Target, a DUF4296 domain-containing protein from Wenyingzhuangia: MKPYFFSLFFLFIVACDSNTIPKKPDNLIPQDKMATILADSYLARTAKNSVNKNGDRSINYHSLIYTKYNVDSLSFHNSLKYYTSDIKQHEEVLKQVENQLQQKLSLVEKELAKEVEKKQKEAKELNKKKDSIQ

Starting design, a 67-residue minibinder: PWDEEEFEEIWWMFFNALKKILERLMKKMVKKEEKKKKREKEEDEEEKKEKMKKLYQKLAELVIAEL

The binder began with two helices laid against a helical site. Helix 1 ran from target L74, H77 and L80, past L38, Y42 and L94, to L105 and E109. Helix 2 returned along target V108, K104, L43 and A47, bringing the binder's tail to target L64 and I65. The site was largely hydrophobic, with salt bridges to target K68, K81, E98 and E115. All structures and outcomes here were computed, and none was measured at the bench.

## Variant 1: K19H/Y56M

Binder K19, in helix 1, rested against target Y42, which Y56 in helix 2 only grazed. The variant ranked better, and both changes were kept. H19 added a hydrogen bond to Y42, and the flexible M56 reached target T46, although binder W11 lost target L38. Either new contact could explain the gain.

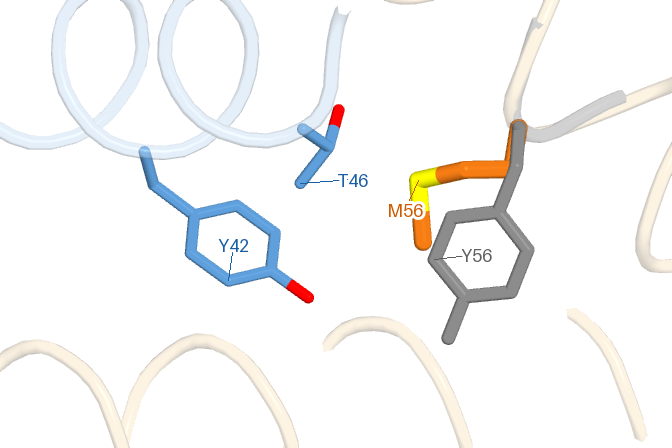
Y56M, with the old side chain in gray, the new one in orange, and target Y42 and T46 in blue. Each close-up shows one of several predicted models, with close polar atoms joined by dashes; only those that persist from model to model count as bonds in the text.

## Variant 2: F15L/A17V

In helix 1, F15 lay against target Y42 and R45, and A17 against L94. Computed binding went down, so the pair was dropped. Both new residues kept those partners, while binder F14 and I64 lost contacts elsewhere. A smaller surface at 15 or valine's low helix propensity may have been responsible.

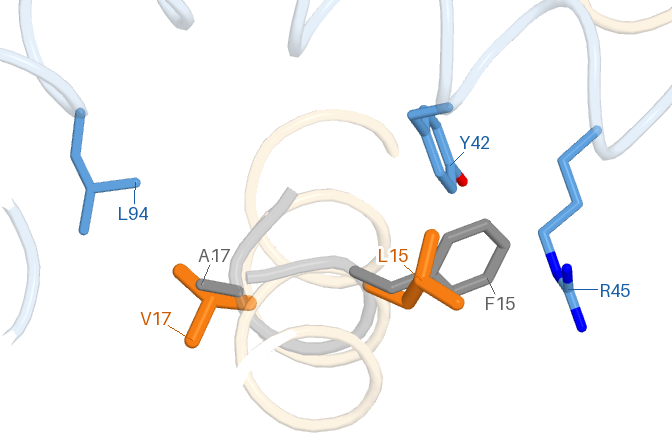
F15L/A17V beside target Y42, R45 and L94.

## Variant 3: K37F

Binder K37, far along helix 1, had no lasting contact with the target. The predicted effect was positive, and F37 was carried forward. It found no consistent partner in this model either, but binder W11, L22 and M56 gained target L38, L101 and Y42, respectively. The benefit may have been indirect.

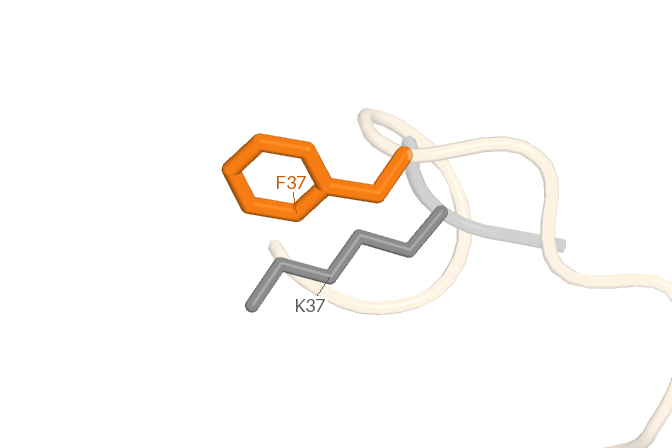
K37F, with no target residue near enough to draw.

## Variant 4: I21F/M29D

On helix 1, I21 touched target L94 and E98, and M29 touched L105 and E109. This variant ranked far worse and was discarded. The binder could not be placed reliably, leaving no new contacts to read. Aspartate may have been repelled by E109, or phenylalanine may have been too bulky at 21.

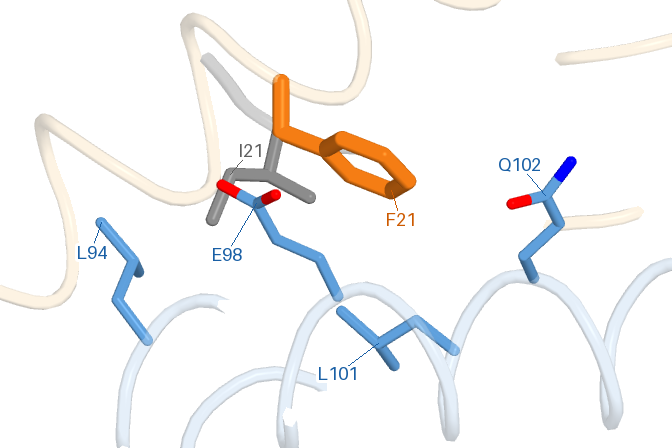
I21F with target L94, E98, L101 and Q102.

## Variant 5: W11E

The indole of binder W11 covered target L38, S41 and L80. Computed binding was essentially unchanged, and W11 stayed. E11 only skimmed target H62, F76 and L80, while binder F15 picked up S41. The large ring appeared less important than its contacts suggested.

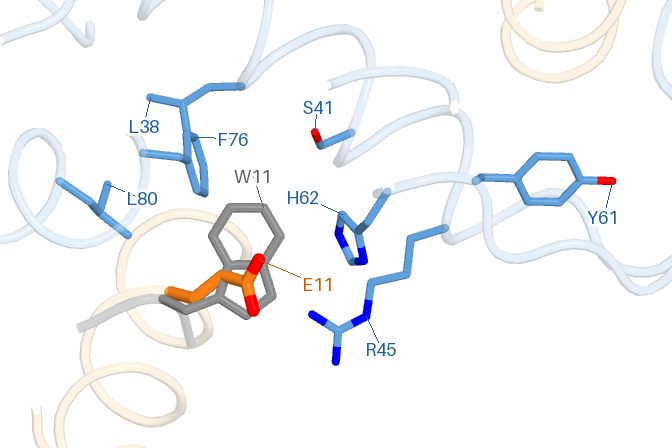
W11E among target L38, S41, H62, F76 and L80.

## Variant 6: E33I

Binder E33, in helix 1, sat near the like charge of target E109. The predicted effect was neutral, and the change was not kept. I33 hardly reached E109, which formed a salt bridge with binder K32. That apparently better charge pairing brought no clear benefit.

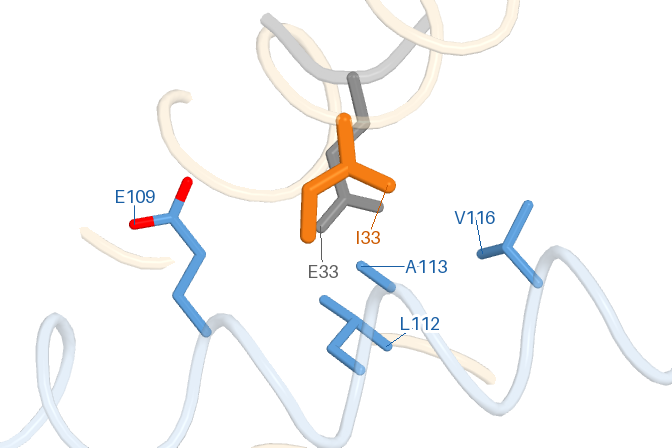
E33I near target E109, L112, A113 and V116, with the old binder overlaid on the new pose.

## Variant 7: F14I/L25Q

Binder F14 sat in a pocket of target L38, L80, T84, H90 and L94, while L25 met E98, L101 and Q102. The variant was predicted to bind far worse and was set aside. I14 retained only T84 and H90. Q25 kept Q102 and hydrogen-bonded to the E98 backbone but lost L101. Binder A17, L18 and I21 also lost leucine partners, suggesting that hydrophobic packing had loosened along helix 1.

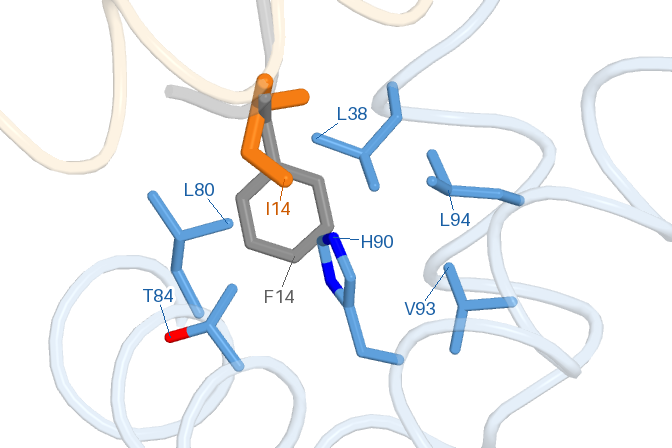
F14I among target L38, L80, T84, H90 and L94.

## Variant 8: F14W/M29A

Binder F14 occupied that same pocket, and M29 leaned on target L105 and E109. Computed binding went up, making this the best design so far. W14 added target Y83 and V93 and hydrogen-bonded to T84, whereas A29 only brushed its partners. Fuller occupation of the pocket was the likelier cause, though the changes were not tested separately.

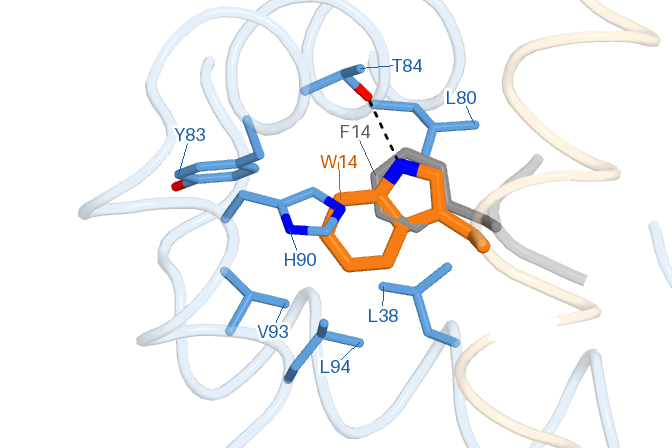
F14W among target L38, L80, Y83, T84, H90, V93 and L94.

## Variant 9: L25W/L55F

L25 in helix 1 contacted target E98, L101 and Q102, and L55 in helix 2 contacted L105 and L112. The pair was predicted to destabilize the complex severely, so both leucines stayed. W25 left its former partners for L105 and E109, and binder R24 lost its salt bridge to E98. F55 added target V108. Tryptophan probably did not fit the space at 25, although F55 may have contributed.

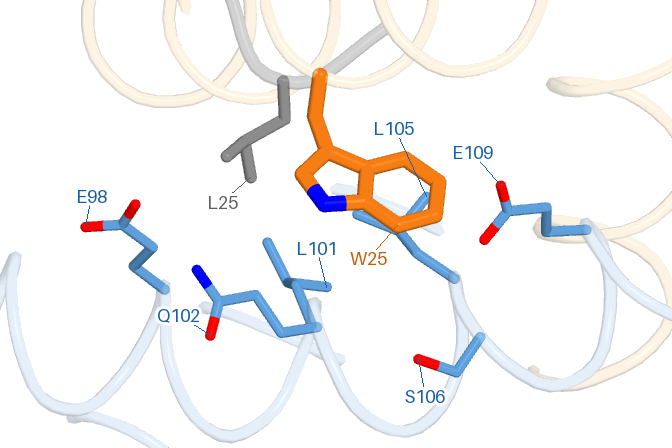
L25W with target E98, L101, Q102, L105 and E109.

## Variant 10: W2F/H19R

W2, in the binder's opening loop, touched target H77 and K81, and H19 hydrogen-bonded to Y42. The variant ranked about the same and was not adopted. F2 settled against target L74 and H77, and R19 stayed on Y42 without the hydrogen bond, hinting that this bond was dispensable.

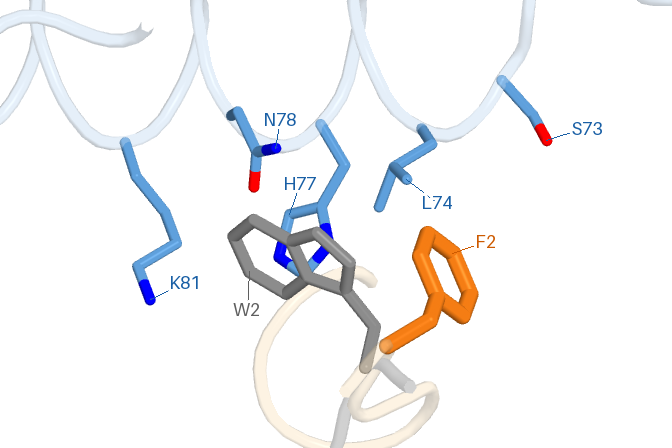
W2F near target L74, H77 and K81.

## Variant 11: A60F

The methyl group of A60, in helix 2, faced target A47. The predicted effect was negative, and alanine was retained. F60 reached target A44 and Y61 as well as A47, but binder I64 lost A44 and A47, and V63 lost target K104. The ring seemed to gain its contacts by displacing its neighbours.

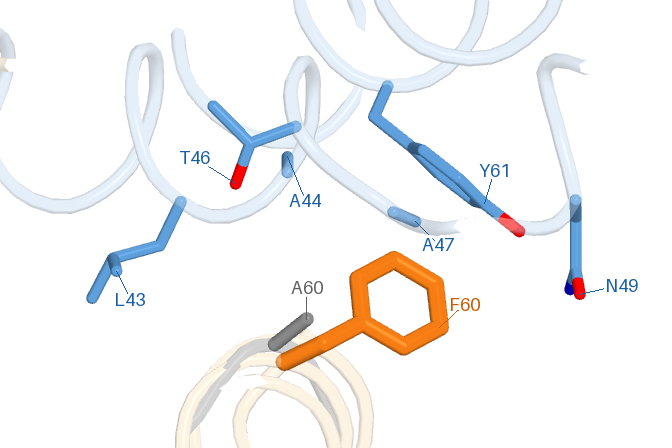
A60F beside target A44, A47 and Y61.

## Variant 12: L59E/L67K

L59 in helix 2 nestled among target L43, K104, L105 and V108. The terminal L67 touched target L64, I65 and K68, with a backbone hydrogen bond to N52. Computed binding fell sharply, and neither change was kept. Both new residues lacked stable contacts, and the binder shifted. The cost of burying charges against hydrophobic patches was a likely cause.

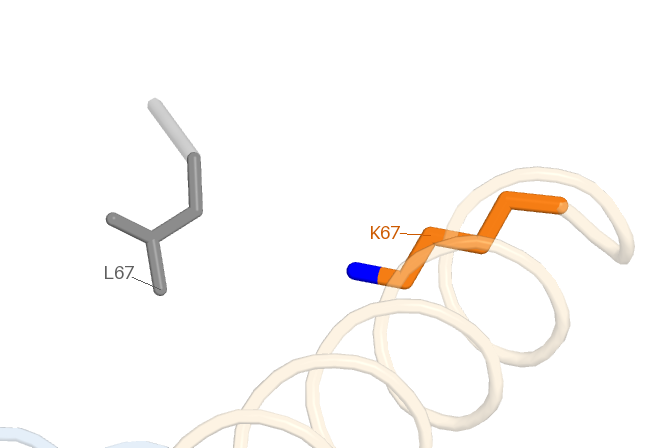
L67K, with the old binder overlaid on the new pose and no target residue near enough to draw.

## Variant 13: L18V/V63Y

L18 in helix 1 met target L38, Y42 and V97, and V63 in helix 2 met D40, L43 and K104. Predicted to bind worse, this variant was dropped. The shorter V18 no longer reached L38, and Y63 traded K104 for target A44, which binder I64 lost. Too little reach at 18 or too much bulk at 63 could account for the result.

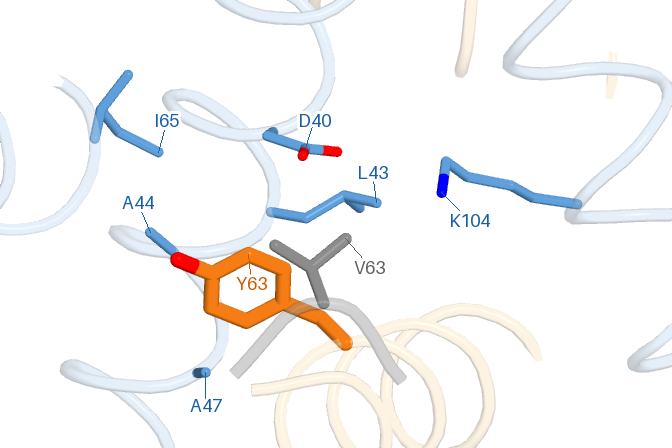
V63Y with target D40, L43, A44 and K104.

## Variant 14: K32R/M56H

K32 in helix 1 had no regular partner, while M56 in helix 2 lay on target Y42 and T46. The changes were predicted to stabilize the complex, and both joined the best design so far. R32 formed a salt bridge with target E109, and H56 kept both partners while hydrogen-bonding to T46. Binder F37 also reached target A113. Either new polar interaction may have helped.

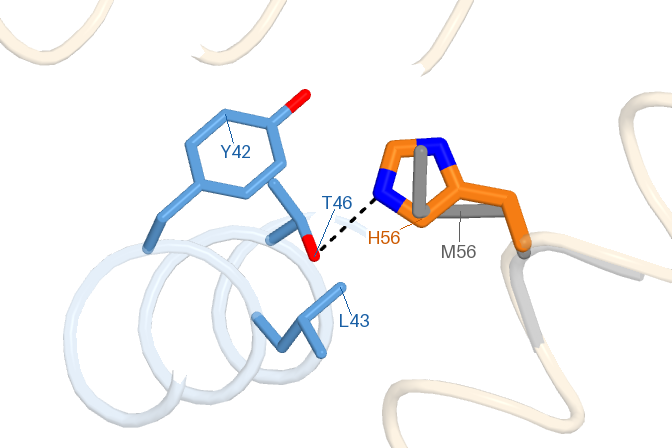
M56H beside target Y42, L43 and T46.

## Variant 15: M13T

Binder M13 made only glancing contact with target T84. Computed binding held level, and M13 remained. T13 had no persistent contact, consistent with a peripheral position on helix 1.

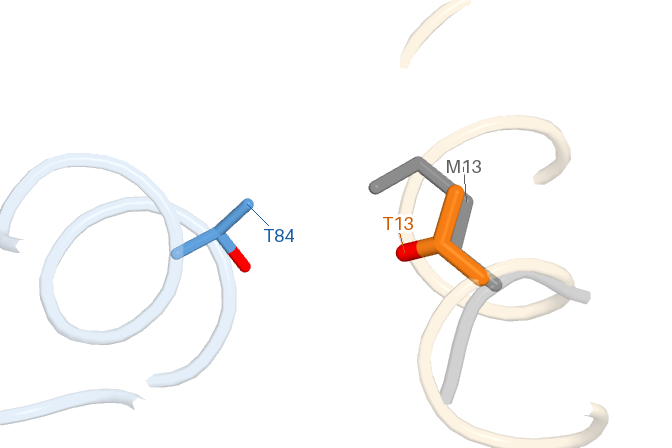
M13T near target T84.

## Variant 16: F15H/I21L

In helix 1, F15 spanned target Y42, R45 and T46, and I21 touched L94 and E98. The ranking hardly moved, so the pair was left out. H15 held only Y42, while L21 kept E98 and exchanged L94 for target V97 and L101. Both changes may have been mild, or their effects may have cancelled.

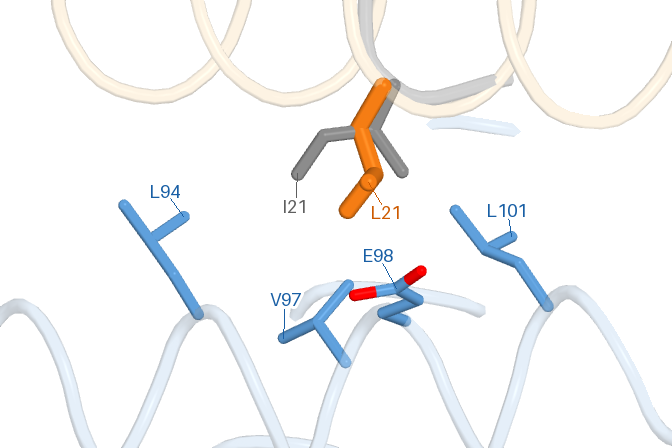
I21L with target L94, V97, E98 and L101.

## Variant 17: A60L/L67T

Binder A60 faced target A47, and L67 now lay against Y61, L64 and I65. The variant ranked worse and was not kept. L60 still touched A47, but binder I64 again lost target A44 and A47, and T67 merely grazed K68. The pattern suggested crowding, as with A60F, possibly compounded by the loss of a hydrophobic tail.

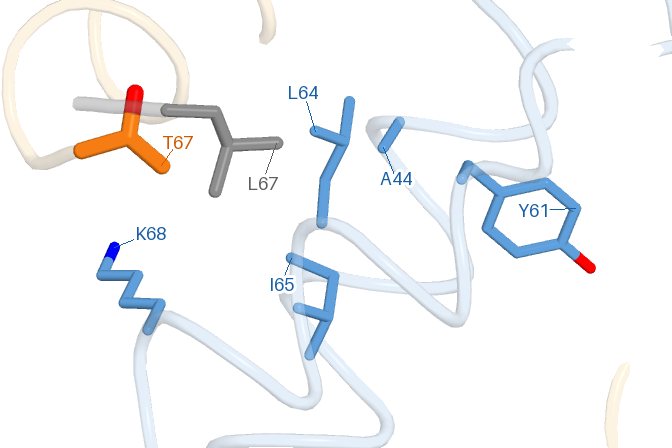
L67T near target Y61, L64, I65 and K68.

## Variant 18: L18I/A65S

Binder L18 contacted target L38, Y42 and V97, while A65 in helix 2 had no settled partner. The predicted effect was negligible, and neither change was adopted. S65 stayed free, and I18 preserved the leucine's contacts. Unlike valine, isoleucine was apparently long enough to reach L38.

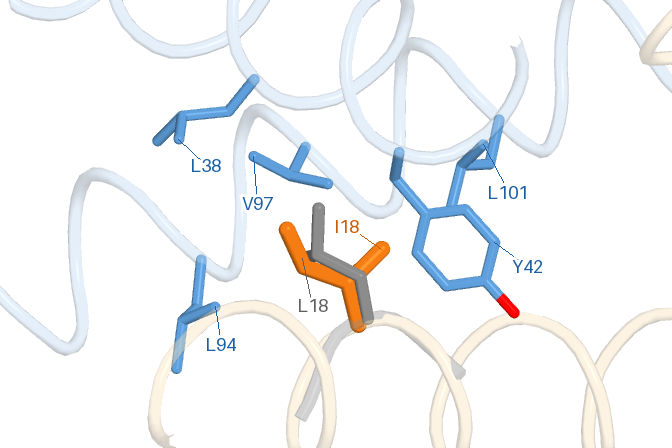
L18I among target L38, Y42 and V97.

## Variant 19: F7Y

Near the start of helix 1, F7 rested on target F76, H77 and L80. The variant was predicted to bind about as well, and F7 stayed. Y7 kept H77 and L80 but lost F76, so the added hydroxyl appeared tolerable without being useful.

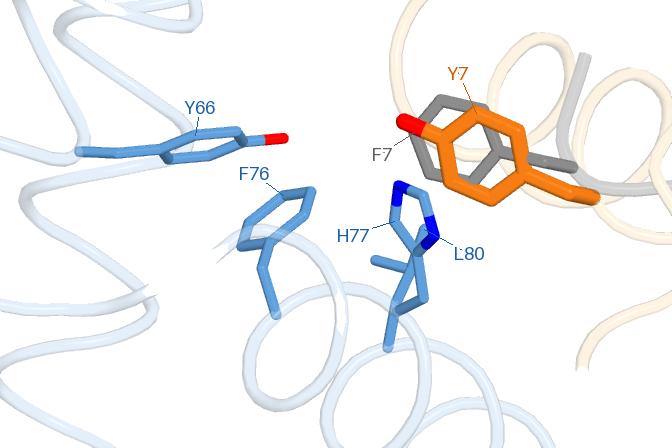
F7Y with target Y66, F76, H77 and L80.

## Final design

The best design overall was variant 14, which ranked far better than the start and had a confidently predicted interface. It carried F14W/K19H/M29A/K32R/K37F/Y56H.

Final sequence: PWDEEEFEEIWWMWFNALHKILERLMKKAVKREEKKFKREKEEDEEEKKEKMKKLHQKLAELVIAEL

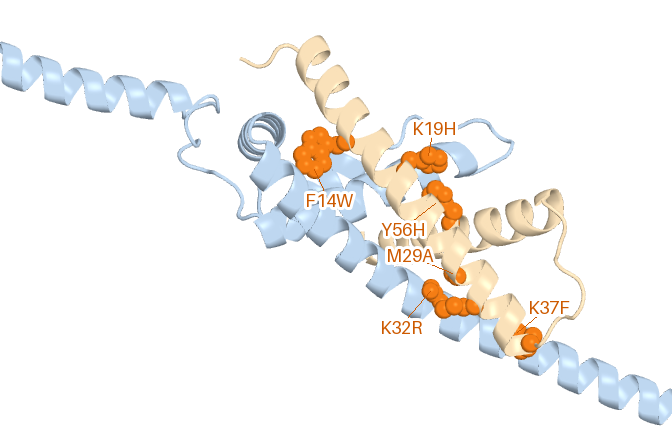
The final complex, with the target in pale blue, the binder in pale orange and side chains that differ from the start as orange spheres.

## What the target wants

On helix 1, the predictions favored a large aromatic at binder position 14, where tryptophan filled the pocket around target L38, L80 and L94 and hydrogen-bonded to T84. Medium aliphatic side chains suited the stretch beyond it: leucine or isoleucine at 18 and 21, and leucine at 25. Phenylalanine at 37 was the only change to help on its own, and in the final model it lay against target A113, V116, E117 and Q120.

On helix 2 and the tail, the predictions favored leucines at 59 and 67, with a small alanine at 60 and valine at 63 leaving room for binder I64. Polar residues fitted where they had a partner, such as histidine at 56 with target T46 and arginine at 32 with target E109. Binder positions 2, 7, 11, 13, 19, 33 and 65 tolerated the substitutions tried.

The predictions disfavored extra bulk at 60. From paired changes, and so with less certainty, they also disfavored large rings at 21, 25 or 63, smaller residues at 14 or 18, aspartate at 29 near target E109, and polar or charged replacements for the leucines at 25, 59 and 67.